Q: What is the target?

A: It is a MEKHLA domain-containing protein from Spizellomyces, possibly just one domain of it.

Q: And the site?

A: It spans strands, helices and loops, with both hydrophobic and charged residues. Every structure and outcome here is computed, with nothing measured.

Q: The target sequence is: MWYHTPTTLGNVHRAIVSFHHYFNQTLVPFTARPSKNELLKVADTVYALPFIFLTHTGTPTGGHDPIYNFGNEKALSVFGRTPAELLQFPSRLSAGPDERTRREDFMREVAVKGCVKDYDCIRVKKDGSPLKMWDGYVWNVRDESGEIVGQAAMFKKWQDQ

The starting binder, a nanobody numbered sequentially along its chain, is: QVQLQESGGGLVQAGGSLRLSCAASGRTFSDLNFGWYRQAPGKERELVATISYDGYTHYADSVRGRFTIARDNAKNTVYLQMNSLNPEDTAVYYCNAIESVSIFAPEIQYWGQGTQVTVSS

Predicted complex (target, then binder):
């Protein structure tokens, strides 16, 4: 499996632990200090979830270790992208804040609370056609010390527009 | 900020052709995904055609084979070539742009003011 690298397994596990931290719900059973086999089991379970699930790790610290996004099977299928295409997906935010209140409120809520639920959005599939996603969760991913090291998102519903 | 301005609409006989243009200004054009939508009086806006930032296209069934969407990154312009027009194509046509941004931030959409296309029988 393309996501079976130590870095990606760790990031997926941290996203699941952080989901529990922010939402007081357990999306996938996890162990706080997992073995390699437990990391594999969590990642394989997340990969097979019937929801769109995505992670983004933070900017590199200037070292040599790359920072990767993860997308589960459902996310890849719905967006029409291969793992390589997803991992090359532009991570840039738009230049400067837009004037739309909803975007500003979203960015403020995530910065203050670390998470948002009941999130909905429109994104584009590979062919440029619009995809609505909703019943969504966005949260910061924390490492073992509580430092923010990325973000994750999950959407339970979607529809081609 | 992105601003979109449509042009090229007008009155045309059935069977005729028009080319719509959507000029974009503001942030980097090559990062945007574009679409053409149309709205006839009393109807909901409907998708006509899309083109992704890297050139993949999609067409509504009602226009496939008659309309062509294209982008010119050097001129910051998106085109909709409309051939074999019929009266049912009469509508206000809107250009739309969607940023290719991180999925972890709200999507930003931009809309033009629209250009009228009228196809007489």
């Amino acid at each position: 499996m393309w996501y079976h690298t130590p870095t990606t397994l760790g990031n997926v596990h941290r996203a699941i632990v952080s989901f529990h931290h922010y939402f007081n719900q357990t999306l996938v059973p996890f162990t706080a200090r997992p073995s390699k086999n437990e990391l594999l089991k969590v990642a394989d379970t997340v990969y097979a979830l019937p929801f769109i699930f995505l992670t983004h790790t933070g900017t590199p610290t200037g070292g040599h270790d790359p920072i990767y996004n993860f997308g589960n099977e459902k996310a890849l299928s719905v967006f029409g992208r291969t793992p390589a295409e997803l991992l090359q997906f532009p991570s840039r935010l738009s230049a400067g804040p837009d004037e739309r209140t909803r975007r500003e409120d979203f960015m403020r809520e995530v910065a203050v609370k670390g998470c948002v639920k009941d999130y909905d959005c429109i994104r584009v599939k590979k062919d440029g056609s619009p995809l609505k996603m909703w019943d969504g969760y966005v949260w910061n991913v924390r490492d073992e010390s509580g430092e923010i090291v990325g973000q994750a998102a999950m959407f339970k519903k979607w529809q081609d527009q | 900020q992105v601003q979109l301005q449509e042009s090229g609409g007008g009155l045309v006989q059935a069977g005729g052709s028009l080319r719509l243009s959507c000029a974009a200004s503001g942030r980097t054009f090559s990062d945007l995904n574009f679409g053409w939508y149309r709205q006839a009086p009393g109807k909901e806006r409907e998708l006509v055609a899309t083109i992704s930032y890297d050139g993949y296209t999609h067409y509504a069934d009602s226009v496939r084979g008659r309309f062509t969407i294209a982008r010119d990154n050097a001129k910051n312009t998106v085109y909709l070539q409309m051939n074999s027009l019929n009266p049912e194509d009469t509508a206000v046509y809107y250009c739309n742009a969607i940023e290719s941004v991180s999925i972890f931030a709200p999507e930003i959409q931009y809309w033009g003011q629209g250009t009228q296309v009228t196809v007489s029988s």

What happens with T57P, H58P and E107K?

A: In CDR2, Thr57 grazes target Asp127, and His58 rests against Asp127 and Ser129. CDR3's Glu107 hydrogen-bonds to target Ile122's backbone. The candidate ranks worse than the start, with no reliable placement. Prolines may distort CDR2, and lysine may lose that bond.

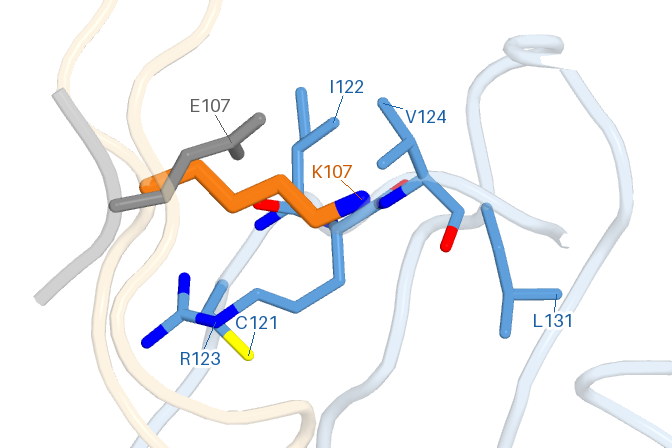
E107K is overlaid on the earlier pose near target Ile122 and Arg123, with the old side chain gray, the new orange and target residues blue. These views use one predicted model apiece and draw its polar contacts as dashes; a bond that most other predictions lack is treated as absent in the text.

Q: What about Y53E, I98W and F104T?

A: CDR2's Tyr53 has no lasting contact. In CDR3, Ile98 meets target Val124, and Phe104 nestles against target strand residues 54–56 and 151–153. This ranks far worse, and its position is uncertain. Threonine probably underfills the ring's pocket, though tryptophan could also crowd Val124.

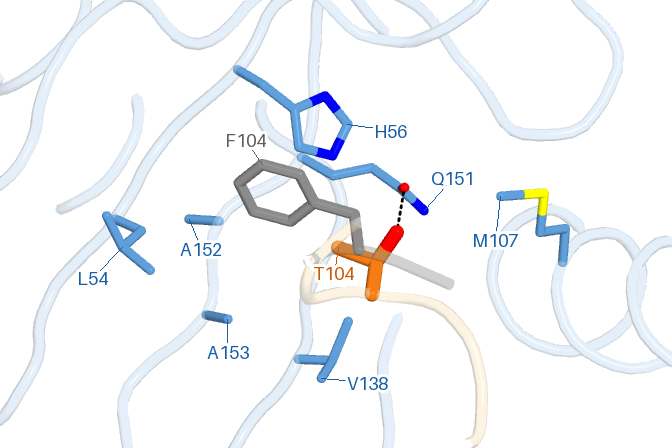
F104T is shown with target Leu54, His56 and Ala153.

Q: And T57R, F104N and I108Q?

A: Besides replacing Thr57 and Phe104, this alters CDR3's Ile108, which brushes target Arg103. Predicted binding diminishes sharply, and no dependable complex emerges. Small, polar asparagine may suit the pocket poorly.

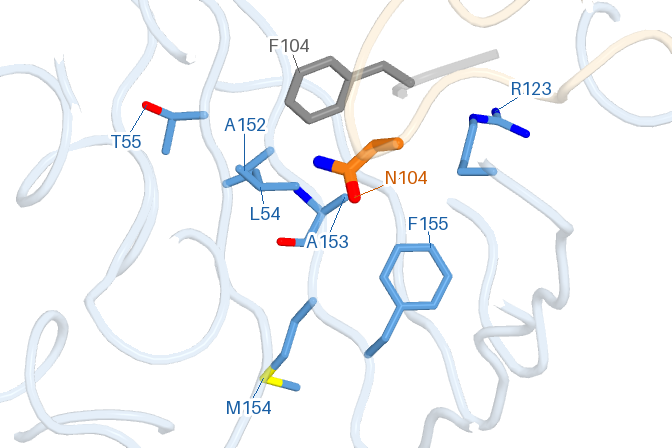
F104N is overlaid on the earlier pose near target Leu54, Ala153 and Phe155.

Q: How do I98D, S100G and I103P fare in CDR3?

A: Ile98 contacts target Val124, and Ser100 skims Pro90. Ile103 lies against target Leu54, Phe79, Arg123 and Met133, with a backbone hydrogen bond to Arg123. The candidate ranks far worse, without a trustworthy arrangement. Proline cannot donate a backbone hydrogen bond, and aspartate puts charge beside a hydrophobic residue; either could matter.

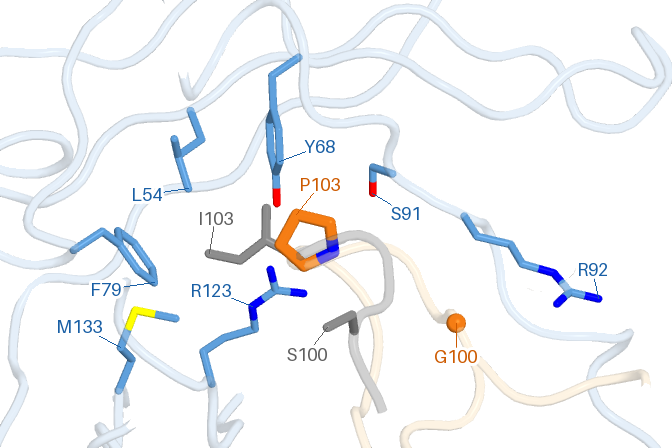
I103P and S100G are shown with target Leu54, Phe79 and Arg123.

Q: What do N33I and Y56K do?

A: CDR1's Asn33 touches target Val124, while CDR2's Tyr56 leans on Lys126 and Asp127. The pair ranks worse, leaving the binding geometry unresolved. The new lysine might be repelled by Lys126.

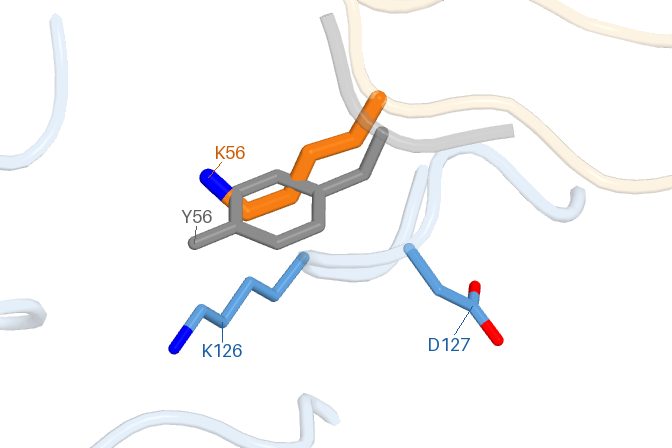
Y56K is shown with target Lys126 and Asp127.

Q: What of D31M, S52G and P106D?

A: CDR1's Asp31 forms a salt bridge with target Arg92, and CDR2's Ser52 grazes residues 126–128. CDR3's Pro106 sits against target helix residues Arg103 and Phe106. These changes are predicted to diminish binding greatly, with no convincing fit. Losing the bridge or proline's rigid, nonpolar ring could explain it.

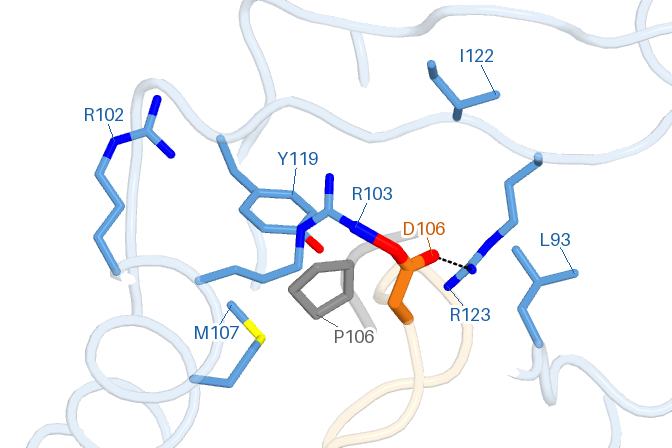
P106D is shown with target Arg102, Arg103 and Met107.

Q: Suppose Y56K comes with V101L?

A: Tyr56 borders target Lys126 and Asp127; CDR3's Val101 lightly touches Pro90, Arg92 and Leu93. This ranks worse and cannot be placed reliably. Both Lys56 candidates fall behind, suggesting the ring helps, although neither isolates that change.

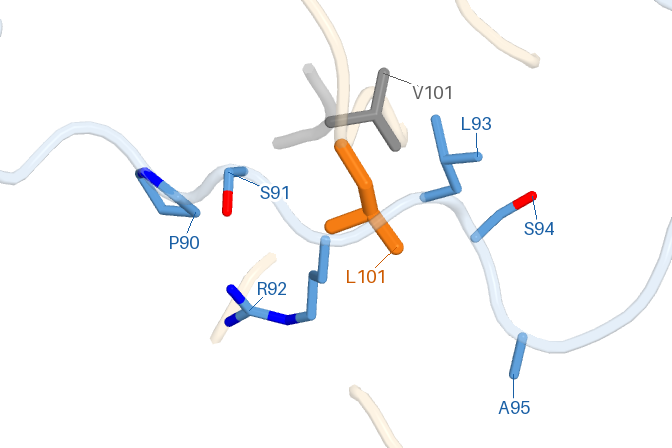
V101L is overlaid on the earlier pose near target Pro90, Arg92 and Leu93.

Q: And S52Q, V101I and P106L?

A: Ser52 and Val101 make glancing contacts, while Pro106 meets the target helix. Predicted binding diminishes, and the docking is uncertain. Leucine stays nonpolar but may not hold the loop's shape as proline does.

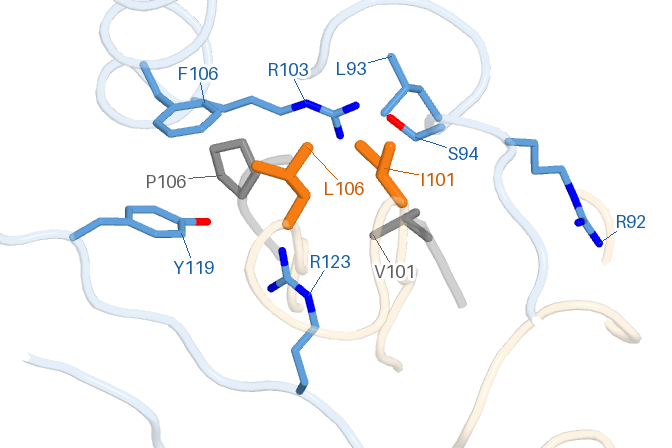
P106L and V101I are overlaid on the earlier pose near target Leu93, Arg103 and Phe106.

Q: How about I51T, H58N and F104H?

A: CDR2's Ile51 has no persistent contact, His58 meets target Asp127 and Ser129, and Phe104 occupies its pocket. The candidate ranks worse, with no settled position. Histidine keeps a ring but may be too polar there.

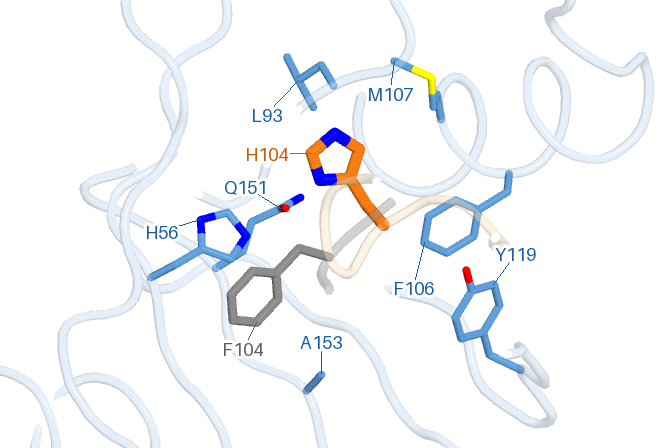
F104H is shown with target His56, Gln151 and Ala153.

Q: What does I103V do alone?

A: It trims a carbon from the side chain touching target Leu54, Phe79, Arg123 and Met133. It ranks far better and becomes the running best. Val103 contacts Leu54 and Phe155, and its backbone hydrogen-bonds to Tyr68 and Tyr119. Binder Val101 now touches Arg123 and makes a backbone bond to it, while Ser102 reaches Tyr68. The smaller side chain apparently lets CDR3 seat differently.

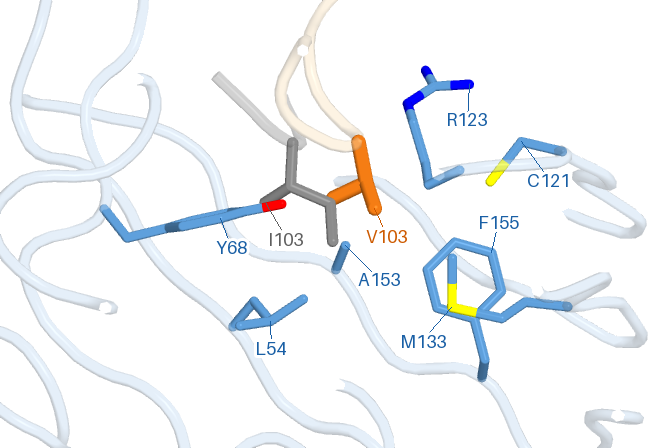
I103V is shown with target Leu54, Tyr68 and Phe155.

Q: What follows from adding D54E, Y56F and E99L?

A: CDR2's Asp54 has no regular partner, and Tyr56 meets target Lys126 and Asp127. CDR3's Glu99 sits near the target's own Glu99. Together the changes are predicted to boost binding, giving a new running best. Glu54 forms a salt bridge with target Arg81, Phe56 keeps the ring contacts, and Leu99 touches Leu93. Binder Asp31 shifts from Arg92 to Leu93. Longer acidic reach and relief of repulsion may both contribute.

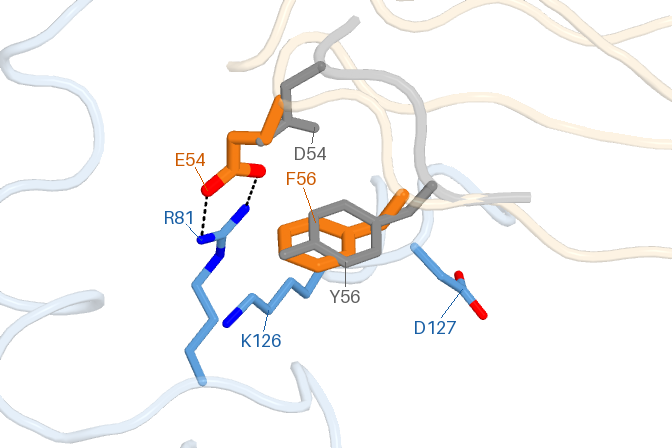
Y56F and D54E are shown with target Arg81, Lys126 and Asp127.

Q: What about Y53W with the reversions L99E and V103I?

A: Tyr53 now rests on target Arg92, Leu99 on Leu93, and Val103 on Leu54 and Phe155. This ranks far worse than the running best. Trp53 adds target Pro90, Glu99 pairs with Arg100, Asp31 regains Arg92, and Ile103 makes broader contact. However, binder Val101 no longer nestles against Arg123, nor Ser102 against Tyr68. Given the isolated I103V result, isoleucine probably unseats the loop despite the added contacts.

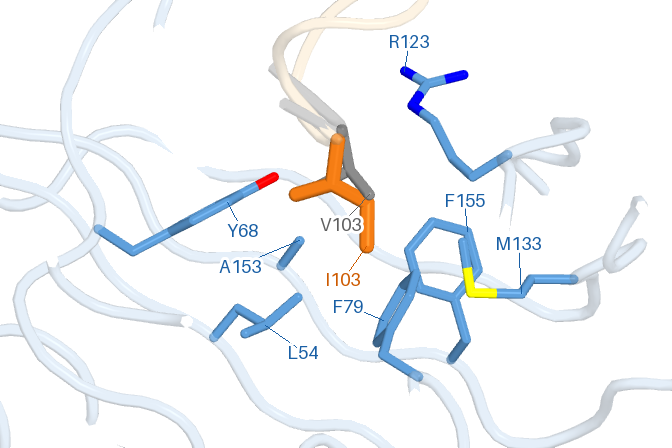
V103I is shown with target Leu54, Phe79 and Met133.

Q: And Y53W with E54K?

A: Tyr53 contacts target Arg92, and Glu54 pairs with Arg81. Binding is predicted to diminish steeply, with no credible placement. Lysine would face a like charge, though tryptophan's bulk may also hurt.

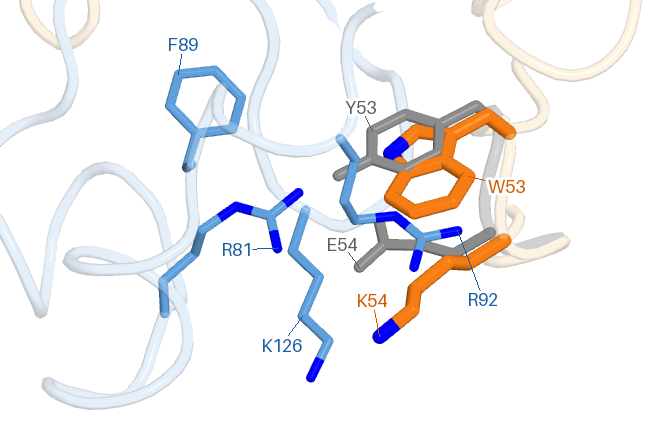
Y53W and E54K are overlaid on the earlier pose near target Arg81 and Arg92.

Q: How do D31N and A105G fare?

A: Asp31 touches target Leu93, and CDR3's Ala105 makes a backbone hydrogen bond to Arg123. The candidate ranks better and takes over as the running best. Asn31 only brushes target Ser94, while Gly105 bonds to both Tyr119 and Arg123. Glycine's flexibility may permit that, but the asparagine could contribute too.

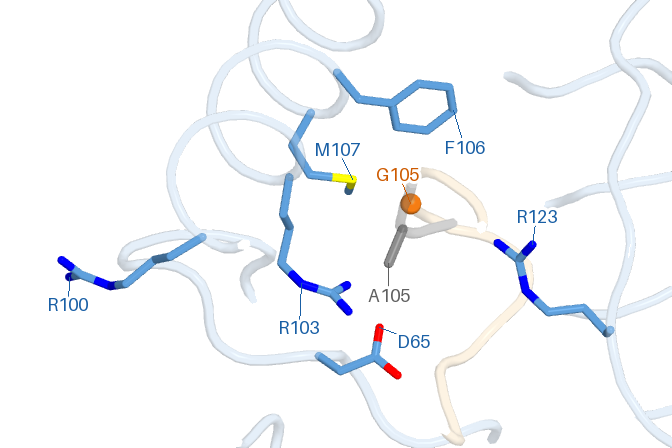
A105G is shown with target Arg103, Phe106 and Arg123.

Q: What happens with F56Y and S100E?

A: Here Phe56 lies against target Lys126, and Ser100 against Phe89. The pair ranks worse. Tyr56 adds Asp127, and Glu100 touches Arg123 and hydrogen-bonds to Val124's backbone. Binder Val101 trades target Asp65 for Arg103. CDR3 may be displaced, but the contacts do not clearly explain the decline.

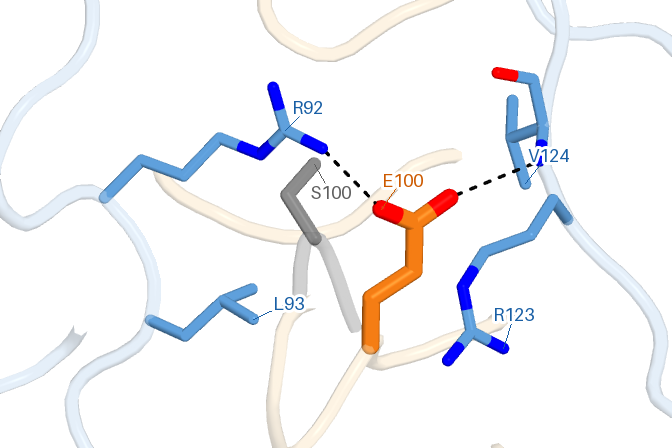
S100E is shown near target Arg123 and Val124, with the old binder overlaid on the new pose.

Q: Which design is best overall?

A: The one carrying D31N, D54E, Y56F, E99L, I103V and A105G. It ranks far better than the start, and its interface is predicted with confidence.

Its sequence is: QVQLQESGGGLVQAGGSLRLSCAASGRTFSNLNFGWYRQAPGKERELVATISYEGFTHYADSVRGRFTIARDNAKNTVYLQMNSLNPEDTAVYYCNAILSVSVFGPEIQYWGQGTQVTVSS

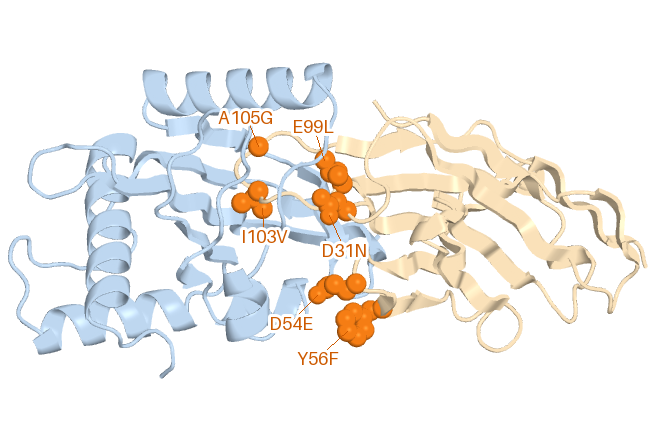
The final complex shows the target in pale blue, the binder in pale orange and side chains differing from the start as orange spheres.

Q: What does this target want from a binder?

A: The predictions favor a closely seated CDR3, with backbone hydrogen bonds from binder residues 101–105 to target Asp65, Tyr68, Tyr119 and Arg123. Valine over isoleucine at 103 is the clearest preference, since only that change is isolated.

Evidence from combined changes favors hydrophobic Phe104 in the strand pocket, flexible Gly105, rigid Pro106 against the helix, Glu107 at target Ile122, and nonpolar residues at 98 and 99. In CDR2, it favors Glu54 reaching target Arg81, an aromatic ring at 56 against Lys126, and His58 beside Asp127.

The predictions discourage polar replacements at 104, lysine at 54 or 56, new prolines at 57, 58 or 103, and extra contacts that come at the expense of CDR3's fit.